# Nanobody substitutions against a YlxM family DNA-binding protein

A phenylalanine on a helix, with a lysine just before it and an isoleucine close behind, marked this site on a YlxM family DNA-binding protein from Pumilibacter. The target sequence may represent one domain of the protein. All structures and binding verdicts here came from computation, not experiment.

Target sequence: MKDYTYLALMDIYGDALTEKQRDMLADYYERDYSLSEIADNFGVSRQAVHSAVKQSEESLSEFESKFKIRFFVSEIAKRLQDIKRDCNGCADAAKKVAELEEFIRSVYGTVR

Starting nanobody: QVQLVESGGGSVQAGGSLRLSCAASGNTSSILLMGWFRQGPGKEREGVASILRIGGTTYYTDSVKGRFTISQDNAKNTIYLQMNSLKPEDTAMYFCAGLVLSLGGGGSLTLSWYWGRGTQVTVSS

Residues were numbered sequentially along each chain, without an antibody scheme. Each round altered the parent, meaning the best design so far, and every substitution was in the binder.

At the start, binder L33, S50, L52, T57 and Y59 surrounded the phenylalanine, target F67. CDR3 lay against target I12 and the helix running from target I69 to L80, while the framework met target A16 to K20.

## The face around target F67 and I69

Round 1 combined L33F in CDR1 with L52W in CDR2 and scored far below the parent. Both leucines had packed against target F67 and I69, and the variant had no reliable pose. The rings kept the nonpolar character but may have been too bulky together.

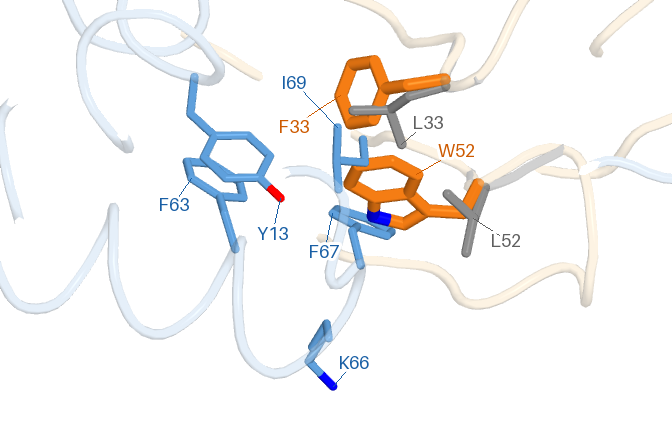
L33F and L52W near target F67 and I69, overlaid on the parent's pose, with old side chains gray, new ones orange and target residues blue. Here and below, any dashes link polar atoms that lie close in one sampled model; the text goes by what most predictions agree on, which may be fewer bonds.

In round 2, L52E with L99M in CDR3 gave a far poorer predicted binder. Binder L99 had shared target I69 with binder L52, and the model could no longer place the nanobody confidently. Burying a carboxylate against hydrocarbon was a plausible cost, though the methionine's part was unknown.

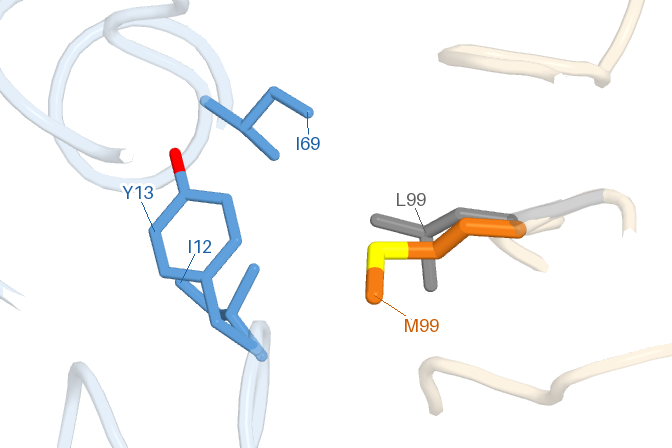
L99M near target I12, Y13 and I69, overlaid on the parent's pose.

## Outward toward target L80 and Y108

Round 3 paired T57D in CDR2 with L109I in CDR3 and scored level with the parent, which was retained. The isoleucine covered target V73, I76, A77 and L80 as the leucine had. The aspartate only grazed target K66 and F67, where threonine had packed, and opposing charges brought no evident gain.

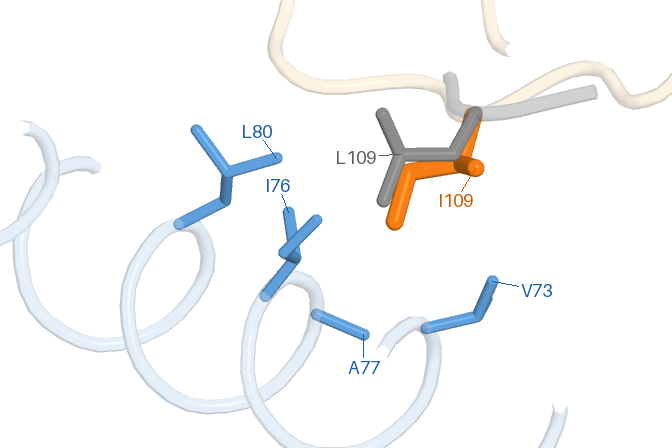
L109I beside target V73, I76, A77 and L80.

S29L in CDR1 and G107L in CDR3, in round 4, were predicted to improve binding, and both were carried forward. Binder G107 had only brushed target L80, whereas leucine packed against target L80 and K84, probably using the lysine's hydrocarbon stem. Binder position 29 went from no stable contact to a light touch on target Y108. Added nonpolar coverage was a reasonable explanation for the pair's gain.

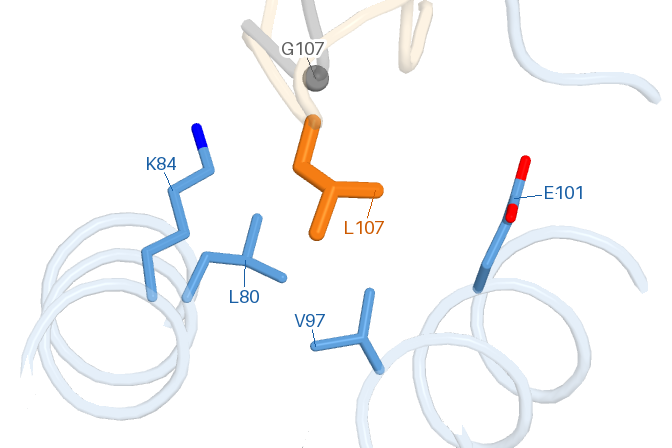
G107L near target L80, K84, V97 and E101, with the old binder overlaid on the new pose.

Round 5 introduced L111V and S112P in CDR3, and the variant was superior by the score, becoming the parent. Valine met target I12 and V73 just as leucine had, and neither residue at binder 112 held a lasting contact. The contacts did not explain the gain, although proline may have stiffened the loop.

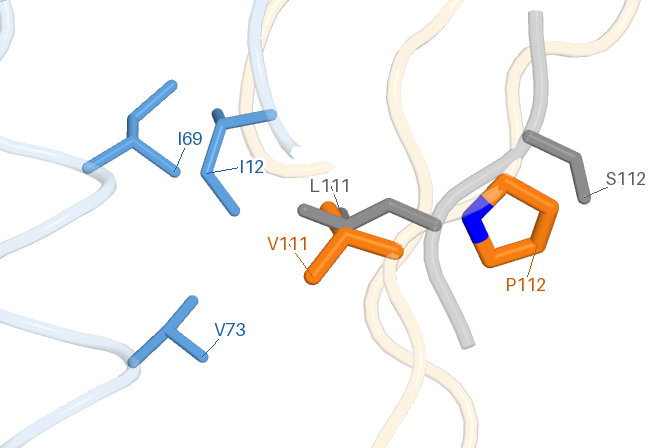
L111V and S112P near target I12, I69 and V73.

R53M and T57P, both in CDR2, made round 6 a better predicted binder, and both were kept. Methionine grazed target Y108, where arginine had held no steady contact. Proline kept the threonine's packing on target F67 but not on target K66. Farther away, binder T28 gained target V111, and binder L29 gained target E101 and I104, suggesting that the pair had helped seat CDR1.

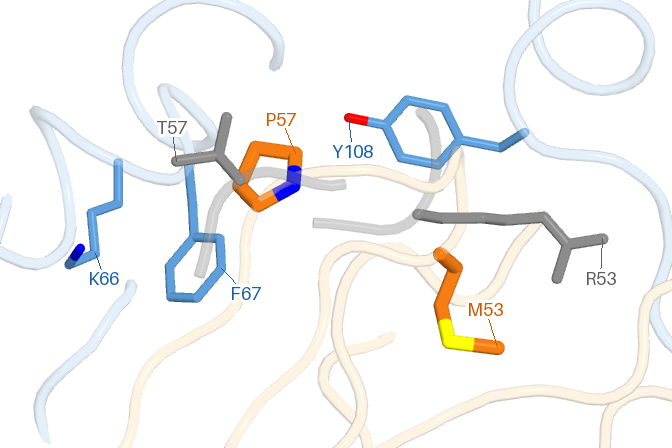
R53M and T57P near target K66, F67 and Y108.

Round 7, with G26Y in CDR1 and L103A in CDR3, was inferior by the score. Tyrosine lost the glycine's faint contact with target V111. Binder L103 had packed on target L80 and E101, but alanine only skimmed target I104, R105, G109 and T110. The pose moved, and the newly gained CDR1 contacts disappeared. Alanine may have been too short to brace this side.

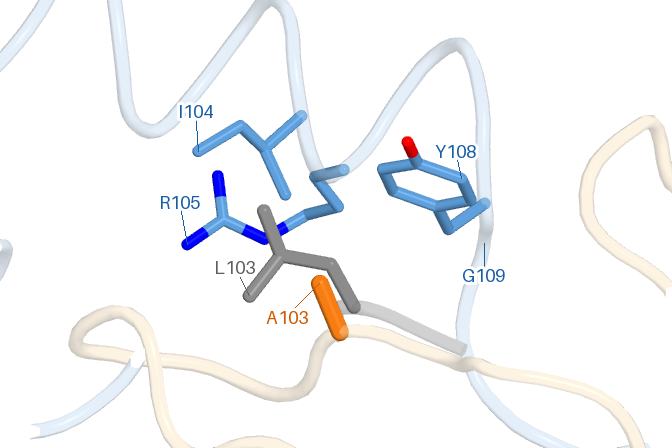
L103A near target I104, R105, Y108 and G109, with the old binder overlaid on the new pose.

## Target F67, I69 and the neighboring helix

Round 8 tried L33D and P57K, which were predicted to impair binding severely. No dependable pose emerged. Both parent residues had packed on target F67, and binder L33 also on target I69, so charged groups probably suited this nonpolar surface poorly.

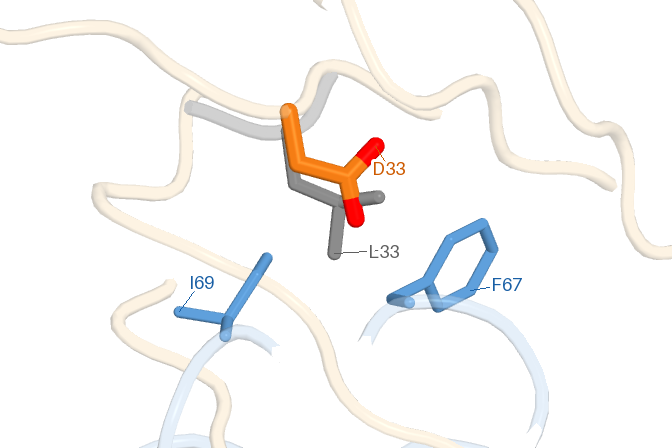
L33D near target F67 and I69, overlaid on the parent's pose.

L33I and the CDR2 substitution I51L left round 9 far below the parent in score. Binder I33 still packed on target F67 and I69, and position 51 still barely reached target F67. Binder L107 picked up target L80 and binder L109 target V73, but binder T28 lost target V111 and binder L29 lost target E101 and I104. Altered branching may have displaced CDR1, since the local contacts explained little.

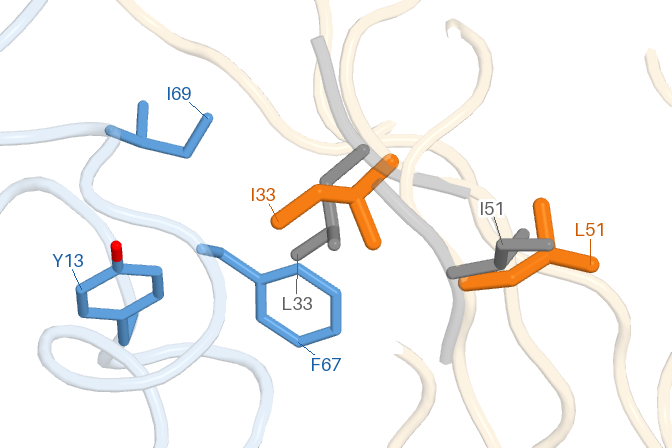
L33I and I51L near target Y13, F67 and I69.

In round 10, T58S in CDR2 with L99F produced a much poorer predicted binder. Binder T58 had only skirted target K66 and F67, while binder L99 had packed on target I69. Without a trustworthy pose, crowding by the phenylalanine ring remained a guess.

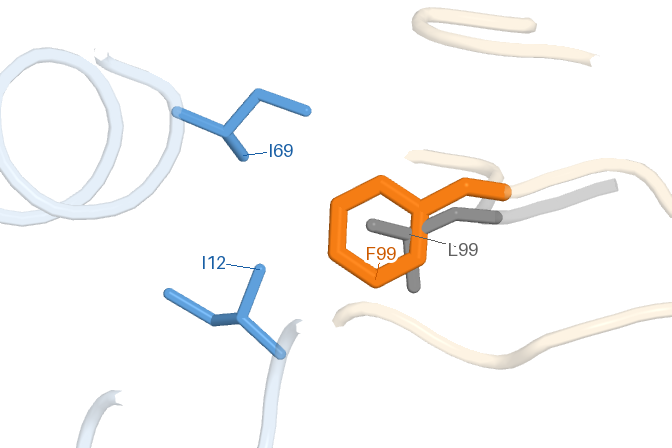
L99F near target I12 and I69.

Round 11 put L29R and I31Y into CDR1 and scored below the parent. Binder L29 had lain against target E101, I104 and R105, but arginine found no stable partner. Tyrosine traded the isoleucine's packing on target V111 for a glancing contact with target Y108. Hydrogen bonds from binder S30 and N77 to the target G109 and T110 backbone also vanished, suggesting that this edge preferred the smaller aliphatic pair.

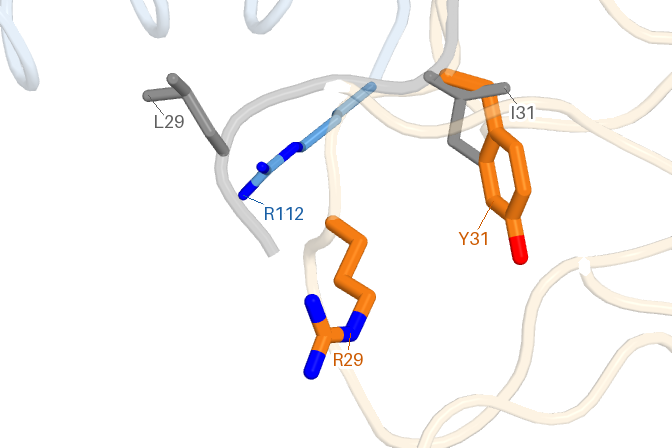
L29R and I31Y with target R112, the old binder overlaid on the new pose.

L99F returned in round 12 alongside L107P, and the result was far inferior by the score. The leucines had covered target I69 and target K84 and V97, respectively, and the variant could not be placed with confidence. A second such outcome strengthened the case against phenylalanine at binder 99, though proline could also have distorted CDR3.

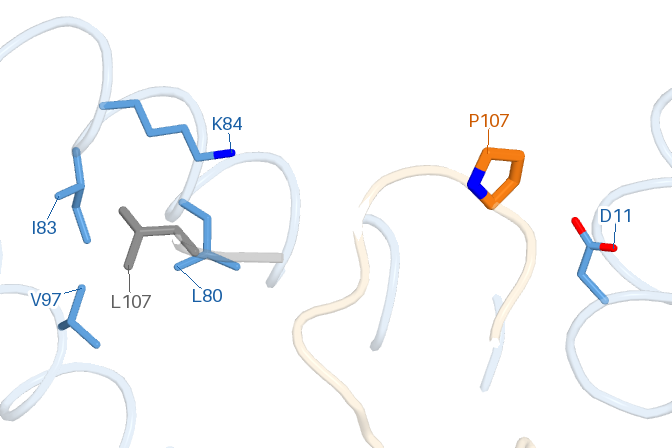
L107P near target L80, I83, K84 and V97, overlaid on the parent's pose.

## Between target F67 and the C-terminal end

Round 13 combined L32N in CDR1 with S50G in CDR2 and was predicted to impair binding greatly. Binder L32 had bridged target I69, F72 and Y108, whereas asparagine made no persistent contact. Glycine barely reached target F67, on which serine had packed. New CDR3 contacts with target I12 and V73 evidently did not make up for the lost nonpolar bridge and thinner packing.

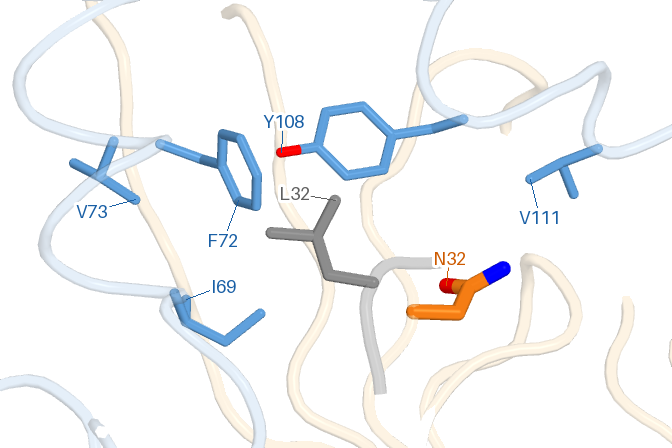
L32N near target I69, F72, V73, Y108 and V111.

With L52I and P57K, round 14 scored far below the parent. Isoleucine retained the leucine's contacts with target F67 and I69, but lysine only brushed target K66 and F67, giving up the proline's packing. Binder Y59 also lost target K66. Repulsion between the lysines would fit this round and round 8, although P57K was never tested alone.

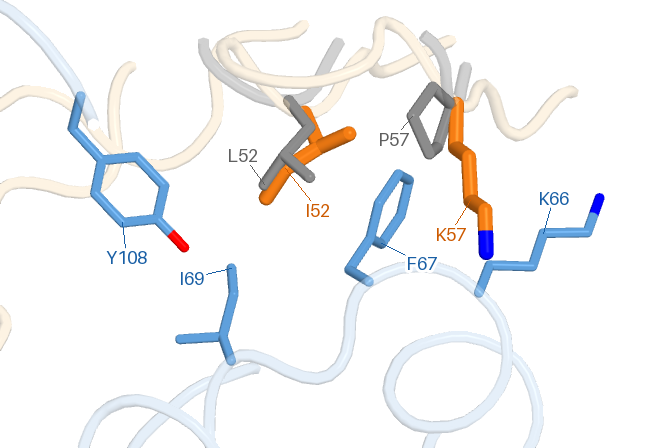
L52I and P57K near target K66, F67, I69 and Y108.

Round 15 restored two starting residues through L29S and V111L and was a poorer predicted binder. Binder 111 touched target I12 and V73 either way. Serine lost the leucine's hold on target E101, I104 and R105, and binder T28 and I31 came away from target V111. As in round 11, this suggested that binder L29 helped anchor CDR1.

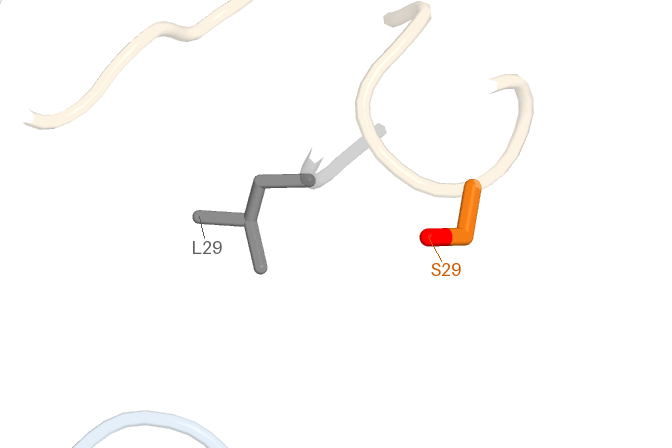
L29S, with the old binder overlaid on the new pose and no target residue close enough to be drawn.

S50I and I54M in CDR2 left the score essentially unchanged in round 16, and neither was adopted. Isoleucine added target F63 to the serine's contact with target F67, and methionine preserved packing on target V107 and Y108. Gains such as binder L101 on target I76 may have been offset by losses such as binder L52 on target I69.

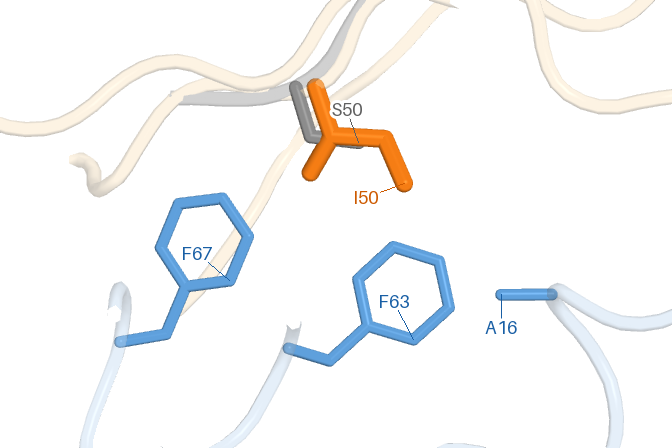
S50I near target A16, F63 and F67.

## The nonpolar stretch from target F67 to F72

L33E with L52A, in round 17, was far inferior by the score. Both leucines that had covered target F67 and I69 were gone, and no credible pose remained. Glutamate presumably brought charge onto the nonpolar patch while alanine left it underfilled.

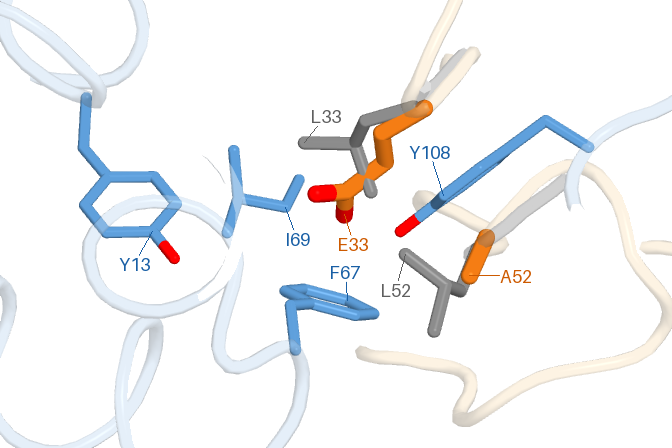
L33E and L52A near target Y13, F67, I69 and Y108, overlaid on the parent's pose.

Round 18 paired L29S with L32Y and gave a much poorer predicted binder. Serine again lost target E101, I104 and R105. Tyrosine only grazed target F72, where leucine had spanned target I69, F72 and Y108, and the pose shifted. The drop exceeded that of round 15, which shared L29S, hinting that the ring fitted badly.

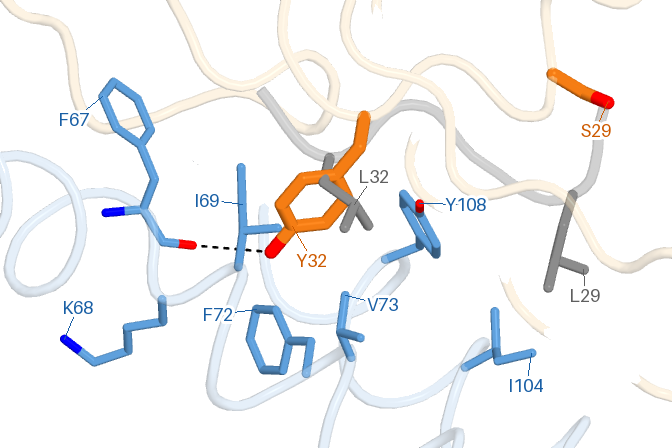
L29S and L32Y with target residues including I69, F72, I104 and Y108.

In round 19, T28L in CDR1 and L99N were predicted to impair binding sharply. Leucine lost the threonine's contact with target V111, and neighboring CDR1 contacts thinned. Asparagine hydrogen-bonded to the target I12 backbone but gave up the leucine's packing on target I69. The new bond apparently could not repay those losses.

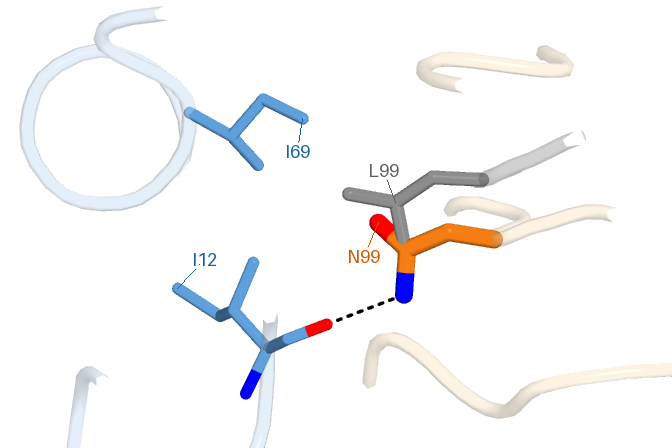
L99N near target I12 and I69.

## What the target favors

The round 6 design was the best overall and scored far above the start, with a moderately confident predicted interface. It carried S29L, R53M, T57P, G107L, L111V and S112P.

Final nanobody: QVQLVESGGGSVQAGGSLRLSCAASGNTLSILLMGWFRQGPGKEREGVASILMIGGPTYYTDSVKGRFTISQDNAKNTIYLQMNSLKPEDTAMYFCAGLVLSLGGGLSLTVPWYWGRGTQVTVSS

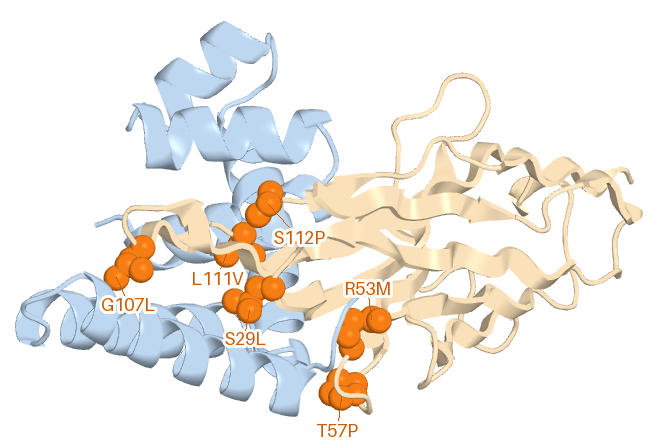
The whole final complex, with the target pale blue, the binder pale orange and side chains that differ from the start as orange spheres.

The predictions favored leucines at binder 33, 52 and 99 over the target F67 and I69 patch, and at binder 32 between target I69, F72 and Y108. Around this center, they favored aliphatic side chains at binder 29 against target I104, at 103 and 109 against target L80, at 107 against target K84 and V97, and at 111 against target I12 and V73. Proline suited binder 57, and positions 50, 54 and 109 appeared to tolerate other nonpolar residues.

Modelled hydrogen bonds lined the rim, from binder S30 and N77 to the target's C-terminal backbone, and from binder W113 and W115 to target I12 and D15. These positions were never varied.

Because substitutions always came in pairs, each single-position preference remained an inference. The predictions argued against charged, polar or aromatic replacements for the central leucines, and even isoleucine at binder 33 or 52 appeared only in much lower-scoring variants. They also disfavored lysine at binder 57, beside target K66, and changes that pulled CDR1 away from the target's C-terminal end.